The target is a papain-family (peptidase C1A) C-terminal domain protein from Bdelloidea.

Target sequence: MVLSVVSTEVIESLHAIKTKKLVQGSSARVYDCCQTIDDPFDCLKNLTGICRQSDYPDILRQCNPNQCTIYAKFDTINRLTSKSEMTMLSWIQDSTLWAGIDASAESFMLYDKGVYDVSNCEQTIWDHVIQIVGYGVEEGRPFWICKNSWGETWGEQGYIRIVRGKNMCGIATHVIQLDSKQTSGAIRSHNIISIYFLVLLVTMAAKMGDQFN

Starting antibody Fv, with heavy chain (HC) and light chain (LC) each numbered sequentially: VH: EVQLQESGPSLVKPSQTLSLTCSVTGDSDTSSIMSWIRKFPGNKLEYMGYIEGKDYSEYHPSLKSRISITRDTSKNQYYLQLNSVTTEDTATYYCARGLVYYWGQGTSVTVSS VL: DIVLTQSPATLSVTPGDSVSLSCRASQSDDSAIHWYQQKSHESPRLLIKYIPIPSSGIPSRFSGSGSGTDFTLSINSVETEDFGMYFCQQDDDETITFGGGTKLEIK

This is the structural model for those sequences.
């Protein structure tokens, strides 16, 4: 279920960056039609993208791929193999990222606030998926801003800040970026991540009272 | 429309400190990573480092001992300092936004006695 | 450290020709090759953010390909505005590395 939700959110975010409008996608359709051990993106590319949540609201346990029409798509699937967080920093400028992590530590399940930096998680396996939506620095500590799928009462309104630069819990080990061709002038590339980042920071900053600088 | 413009001295003597400014004008984004890159005679490019947020900087390991990248958020300006320059630091210097995606116009610096 | 070797150093062509520019990495890199164009008296411009996707506003005659250590920028039917320098770029753990460049010039 987490694979379907996070995979849908990455495509939603790509669409929102391109069109400046966030539309909720159907993770139920992804669940019904793209059951995989790994990521569902090859399957979703064959289905040409995702549908609106309103057009496929519930898990049917049977794939009805034509119940709805596609509103968001992607052109390429870029899978990180180098564990380079510098590459991720380049990728996040244009899109959010799908990332596998080791979330088995009790401190992750009980996470409330702050920059998450622990020594008791694995860097070579993953048991959970998150969406990396941004980055920042707090008091000289760089971090990734990650959206979790455990509801808004967990962590920082459903988000976790994970320390950047040390492959924390394997955050750089299983990373996927989706990419798409852009029409000229619609979303100028020097503004794309800033617009999306502003939307996310305003949401987080309204609760926390500060912006990252 | 955002513009990046580098400025500073075109000639610096060996052993001095090179100081450059990157000015950002126009309707700017809310935040960005700003980098410095230089192009040597012969067209070789070298990434020098970046600054993120108020004062977090990361530098290329070969320059770490003599480079400083800073910013003034109120002026929307970014600064490069390179200490103890030699003639091998002669280059065109660029600032870039989005790590290395969007480049300024560049400023040529010659290090010569 | 990753070293990027671009070849040829200079490529002389007639407008209308199709060409390929090579970038070879000293270590395998599956994910982080970018391509830049720098025309005379201009700043570098990002052409390919990651193979194979051209940047916004880049003509479709430009395409990137390759994997492992061998990467190629292809220009289908070179136009007079395409002459200039082309650089590949790769990220590693701590830094960003550029290739030595290929000069595309009129024959």
């Amino acid at each position: 279920m987490v694979l379907s939700v996070v995979s849908t959110e990455v495509i939603e975010s790509l669409h929102a960056i391109k069109t400046k409008k966030l539309v909720q996608g159907s993770s139920a359709r992804v669940y019904d039609c793209c059951q995989t051990i790994d990521d569902p993106f090859d399957c979703l590319k064959n289905l040409t993208g995702i549908c609106r949540q309103s057009d496929y609201p519930d898990i049917l346990r049977q794939c009805n791929p034509n119940q709805c029409t596609i509103y968001a798509k992607f052109d390429t699937i870029n899978r990180l193999t180098s564990k380079s967080e510098m590459t991720m920093l380049s990728w996040i400028q244009d899109s959010t990222l799908w990332a596998g992590i080791d979330a088995s530590a009790e401190s992750f399940m009980l996470y409330d606030k702050g920059v998450y930096d622990v020594s008791n998680c694995e860097q070579t396996i993953w048991d959970h998926v998150i969406q990396i939506v941004g980055y920042g620095v707090e008091e000289g500590r760089p971090f990734w801003i990650c959206k979790n799928s455990w509801g808004e009462t967990w962590g920082e309104q459903g988000y976790i800040r994970i320390v950047r630069g040390k492959n924390m819990c394997g955050i750089a080990t299983h990373v996927i970026q989706l990419d798409s061709k852009q029409t000229s002038g619609a979303i100028r590339s020097h503004n794309i991540i800033s617009i999306y980042f502003l939307v996310l920071l305003v949401t987080m900053a309204a609760k926390m009272g500060d912006q990252f600088n | 429309e955002v513009q990046l413009q580098e400025s500073g001295p075109s000639l610096v003597k060996p052993s001095q400190t090179l100081s450059l400014t990157c000015s950002v004008t126009g309707d700017s984004d809310t935040s960005s990573i700003m980098s410095w890159i230089r192009k040597f005679p012969g067209n070789k490019l070298e990434y020098m480092g970046y600054i993120e947020g108020k004062d977090y900087s990361e530098y290329h390991p070969s320059l770490k001992s003599r480079i400083s990248i800073t910013r003034d958020t109120s002026k929307n300006q970014y600064y490069l300092q390179l200490n103890s320059v030699t003639t091998e630091d002669t280059a065109t210097y660029y600032c870039a936004r989005g790590l290395v995606y969007y480049w300024g116009q560049g400023t040529s610096v010659t290090v010569s006695s | 450290d990753i070293v990027l070797t671009q070849s040829p150093a200079t490529l002389s062509v007639t407008p209308g020709d199709s060409v390929s520019l090579s970038c070879r990495a000293s270590q395998s890199d599956d994910s982080a090759i970018h391509w830049y164009q720098q025309k005379s008296h201009e700043s570098p411009r990002l052409l390919i953010k990651y193979i194979p996707i051209p940047s916004s506003g880049i003509p479709s005659r430009f395409s990137g390909s390759g994997s492992g250590t061998d990467f190629t920028l292809s220009i289908n039917s070179v136009e007079t505005e395409d002459f200039g320098m082309y650089f590949c770029q790769q990220d590693d753990d701590e830094t960003i590395t550029f290739g030595g460049g290929t000069k595309l010039e009129i024959k």

All structures and binding changes described here were predicted by computation, not measured.

## Step 1: LC Ser56

LC serine 56, which grazed target residues Gln182 to Gly185 from CDR-L2, was mutated to threonine. The mutation left predicted binding as it was. Threonine packed against target Gln182, apparently too small a gain to matter, and the starting design remained the current lead.

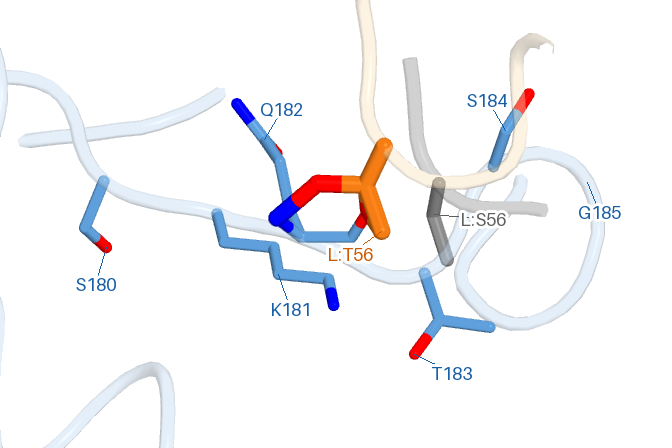
LC serine 56 to threonine near target Gln182 to Gly185, with the old side chain gray, the new one orange and target residues blue. In every panel, a dashed line is a polar contact in that particular model; only those that persist from model to model count as bonds in the text.

## Step 2: HC Asp29

HC aspartate 29 in CDR-H1, in faint contact with target His190, became leucine. Modelled binding was preserved. Leucine only brushed target Ser194, suggesting a peripheral site, and was not kept.

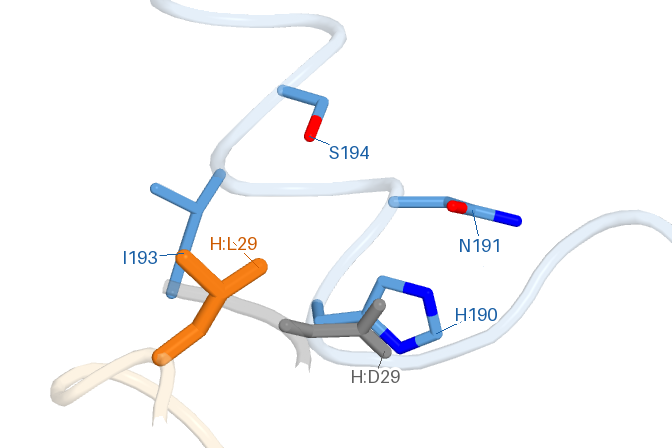
HC aspartate 29 to leucine near target His190 and Ser194.

## Step 3: HC Tyr56

HC tyrosine 56 in CDR-H2, which lay against target Val137, Gly140 and Pro142, became leucine. The antibody was now predicted to bind far less readily. Leucine still met the valine and proline but not the glycine. A broad ring probably covered this patch better than a branched chain, and tyrosine stayed.

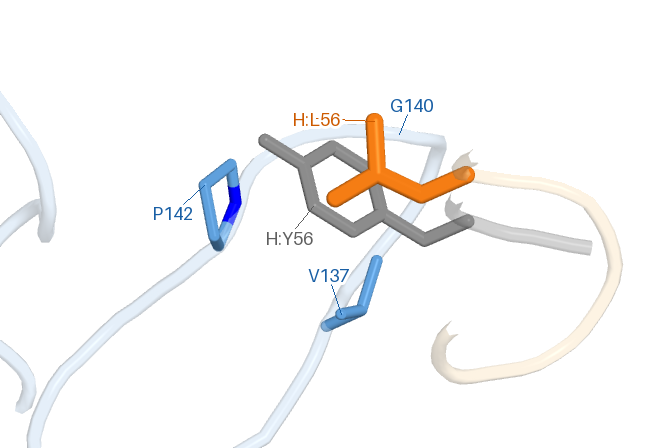
HC tyrosine 56 to leucine beside target Val137, Gly140 and Pro142.

## Step 4: HC Asp29 and LC Ile53

HC aspartate 29, at the margin of target His190, became glutamate, and LC isoleucine 53, resting on target Thr76 and Asp179, became proline. Computed binding held steady. Glutamate found no lasting partner, and proline retained only Thr76. New hydrogen bonds from LC Asp30 to target Thr81 and LC Tyr50 to target Gln177 may have compensated. Neither mutation was retained.

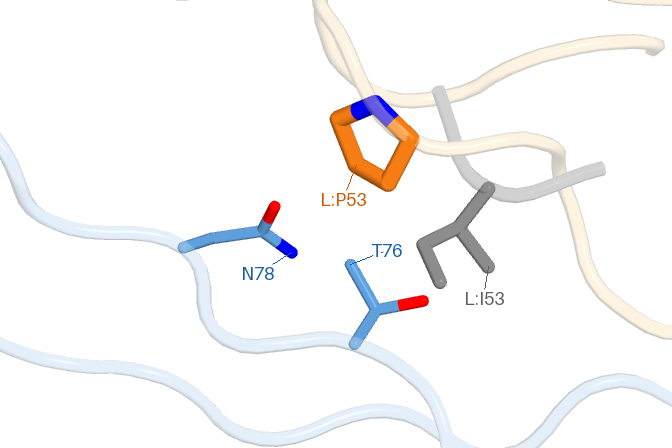
LC isoleucine 53 to proline near target Thr76 and Asn78, with the old binder overlaid on the new pose.

## Step 5: HC Tyr56 and LC Glu94

HC tyrosine 56, on the target's Val137, Gly140 and Pro142, became phenylalanine, while LC glutamate 94, which had no stable contact, became methionine. The pair weakened predicted binding and was dropped. Phenylalanine kept all three contacts and methionine grazed target Met86, but LC Asp92 lost its backbone hydrogen bond to target Ser84. That loss or the missing tyrosine hydroxyl could have been responsible.

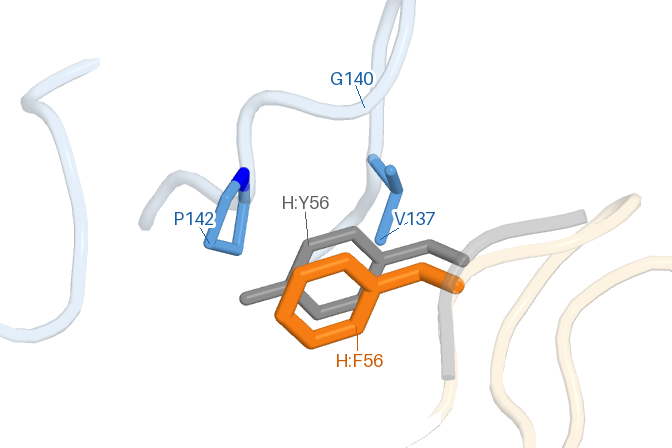
HC tyrosine 56 to phenylalanine beside target Val137, Gly140 and Pro142.

## Step 6: HC Tyr102

HC tyrosine 102 in CDR-H3, without a persistent target contact, became lysine. Predicted binding was unchanged. Lysine was equally disengaged, so its charge presumably had nothing to act on, and the current lead stood.

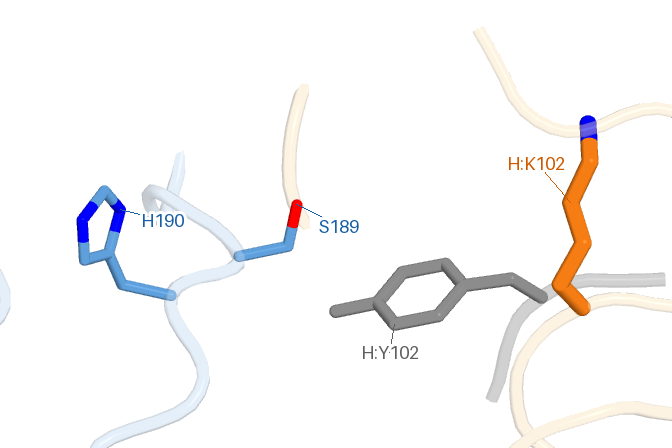
HC tyrosine 102 to lysine near target Ser189 and His190.

## Step 7: LC Ser31 and Asp91

LC serine 31, lightly touching target Arg79, Thr81, Ser82 and Trp91, became aspartate. LC aspartate 91, which packed on target Thr87 and hydrogen-bonded to Ser90, became valine. The antibody was now expected to bind more readily, and this variant became the current lead.

LC Asp31 made no steady contact, whereas LC Val91 packed on both Met86 and Thr87 of the target helix. LC Asp30 gained hydrogen bonds to the backbone of target Thr81 and Ser82, although LC Asp92 lost its bond to target Ser84. Removing a charge beside a methionine plausibly helped, since burying a carboxylate is costly, but neither mutation was tested alone.

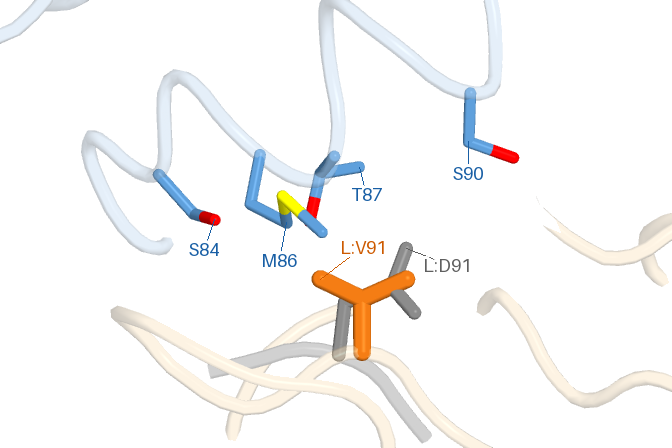
LC aspartate 91 to valine beside target Met86, Thr87 and Ser90.

## Step 8: HC Tyr102 and LC Ile96

HC tyrosine 102, which in the current lead lay against target His190, became leucine, and LC isoleucine 96, packed on target Met86, became serine. With these mutations, modelled binding weakened sharply. Both contacts vanished, the pose shifted, and LC Asp30 lost its bonds to target Thr81 and Ser82, despite new contacts from LC Asp31 and Ala32. Uncovering the nonpolar Met86 was a likely cause, though the HC change may have contributed. Both were discarded.

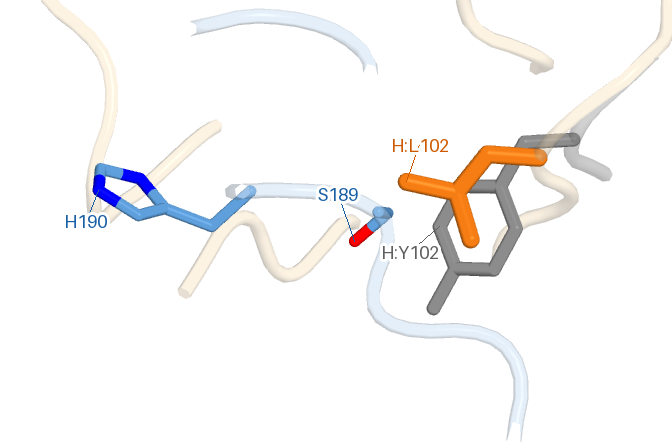
HC tyrosine 102 to leucine near target Ser189 and His190.

## Step 9: HC Glu52 and Tyr102

HC glutamate 52, which packed on target Tyr135 and Val137 and formed a salt bridge with Arg164, became glutamine. HC tyrosine 102, against target His190, became isoleucine. The pair lowered predicted binding and was not kept. Glutamine preserved the packing and, along with HC Tyr50, hydrogen-bonded to Arg164, while isoleucine lost His190. Neutral bonds may have been a poor substitute for paired charges, but the two effects could not be separated.

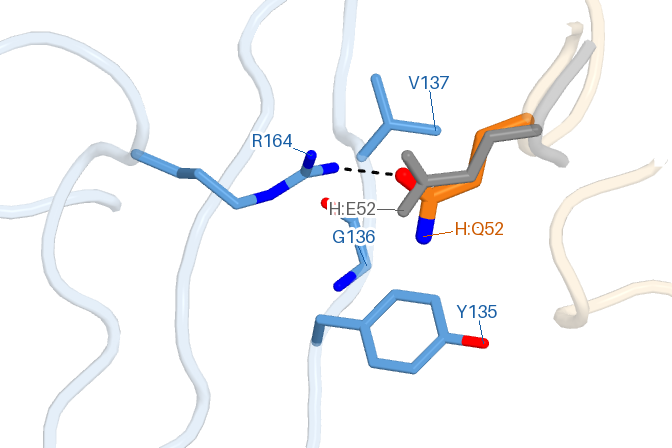
HC glutamate 52 to glutamine beside target Tyr135, Val137 and Arg164.

## Step 10: LC Ala32

LC alanine 32 in CDR-L1, which had no steady contact in the current lead, became serine. Computed binding was improved, and the mutation was carried forward. The added hydroxyl hydrogen-bonded to target Trp91, probably supplying a partner for the indole NH with little extra bulk.

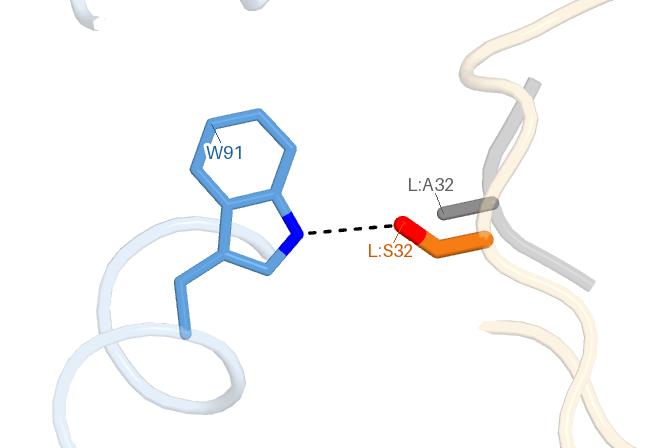
LC alanine 32 to serine beside target Trp91.

## Step 11: HC Glu52 and Tyr56

HC glutamate 52, the partner of target Arg164, and HC tyrosine 56, covering target Val137, Gly140 and Pro142, both became leucine. The antibody was predicted to bind much less readily, and the current lead stood. No reliable pose emerged, so new contacts could not be assigned. The result was consistent with a need for charge and an aromatic ring on these strands.

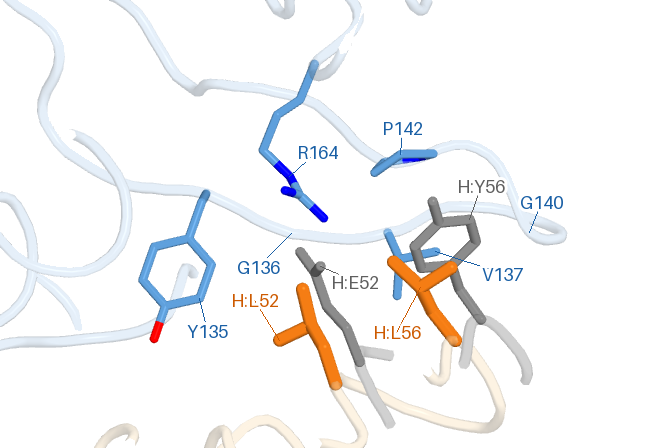
HC glutamate 52 and tyrosine 56 to leucine near target Tyr135, Val137, Pro142 and Arg164.

## Step 12: HC Arg97 and LC Thr95

HC arginine 97, by then without a stable contact, became lysine, and LC threonine 95, which skimmed target Met86, became valine. With these mutations, predicted binding fell steeply, and both were dropped. Lysine brushed target His190, valine made no lasting contact, and HC Tyr101 gained contacts with target Ser90 and Gln93. LC Ile96 no longer packed on Met86, echoing step 8, but the contacts did not clearly explain so large a decline.

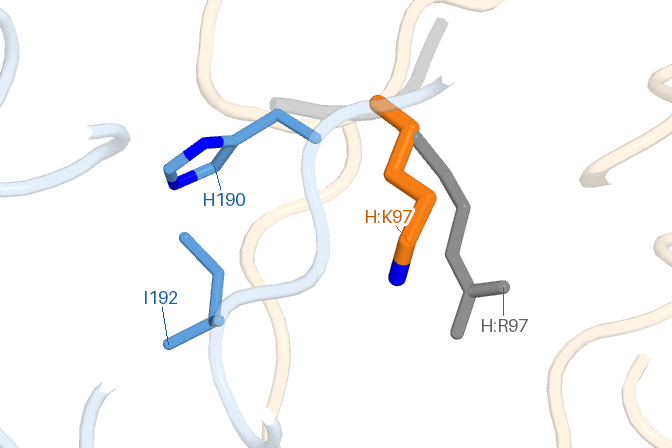
HC arginine 97 to lysine near target His190 and Ile192.

## Step 13: HC Gly98 and LC Pro52

HC glycine 98, just touching target Gln93, became asparagine, and LC proline 52, packed on target Thr76 and Lys181, became serine. The pair strengthened modelled binding, giving a new current lead.

Asparagine hydrogen-bonded to target Gln93 and the His190 backbone, while serine only grazed the proline's former partners. Among other changes, HC Tyr50 gained packing on target Leu89, and LC Lys49 lost a salt bridge to target Asp179. An amide bridging helix and loop was a plausible source of the gain, though it was never isolated.

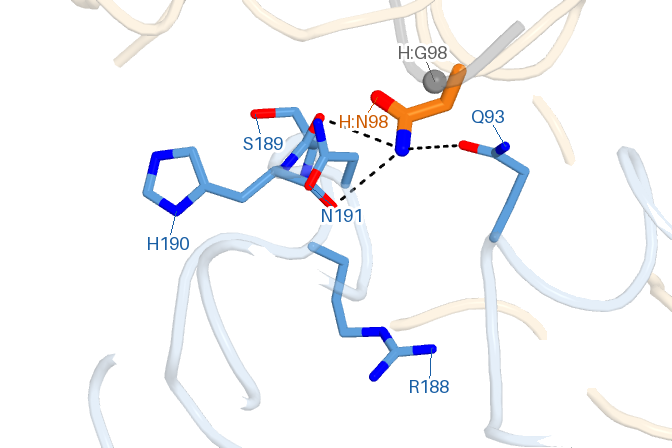
HC glycine 98 to asparagine beside target Gln93 and His190.

## Step 14: LC Tyr50 and Ser56

LC tyrosine 50, which packed on target Trp91, Asp94, Gln177 and Asp179 and hydrogen-bonded to Asp94 and Gln177, became proline. LC serine 56, near target Thr183 and Arg188, became threonine. Predicted binding was preserved, and neither mutation was adopted. Proline made only glancing contacts, threonine made none that lasted, and LC Ser32 lost its bond to Trp91. Small gains at HC Tyr101 and LC Asp30 did not readily explain this tolerance.

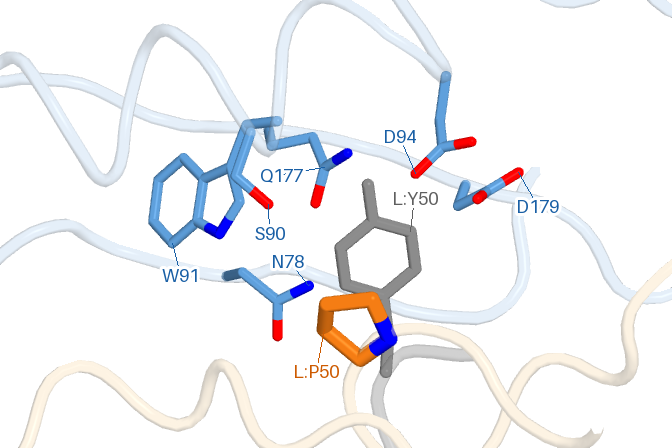
LC tyrosine 50 to proline near target Trp91, Asp94, Gln177 and Asp179.

## The design and its target

The best design, from step 13, was predicted to bind far better than the start, with a confidently modelled interface. It carried HC Asn98 and LC Asp31, Ser32, Ser52 and Val91.

Final sequence: VH: EVQLQESGPSLVKPSQTLSLTCSVTGDSDTSSIMSWIRKFPGNKLEYMGYIEGKDYSEYHPSLKSRISITRDTSKNQYYLQLNSVTTEDTATYYCARNLVYYWGQGTSVTVSS VL: DIVLTQSPATLSVTPGDSVSLSCRASQSDDDSIHWYQQKSHESPRLLIKYISIPSSGIPSRFSGSGSGTDFTLSINSVETEDFGMYFCQQVDDETITFGGGTKLEIK

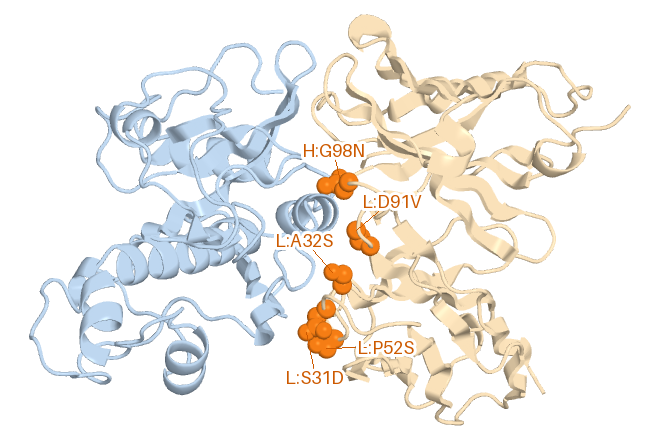
The final complex, with the target pale blue, the antibody pale orange and the mutated side chains as orange spheres.

The predictions favored nonpolar cover for target Met86, Thr87 and Leu89, supplied by LC Val91 and Ile96 and HC Ile33, Tyr50 and Leu99. On the target's strands, they favored tyrosine at HC 56 against Val137 and Pro142, and probably an acid at HC 52 opposite Arg164. Compact polar side chains suited the other sites: serine at LC 32 for target Trp91, aspartate at LC 30 for the target's Thr81 and Ser82 loop, and probably asparagine at HC 98 for target Gln93 and His190.

HC 29 and LC 56 offered little, and LC Tyr50 appeared replaceable despite its extensive contacts. The predictions argued most directly against leucine at HC 56 and, from paired mutations, against neutralizing HC Glu52, loosening LC Ile96 from target Met86, or combining HC Lys97 with LC Val95.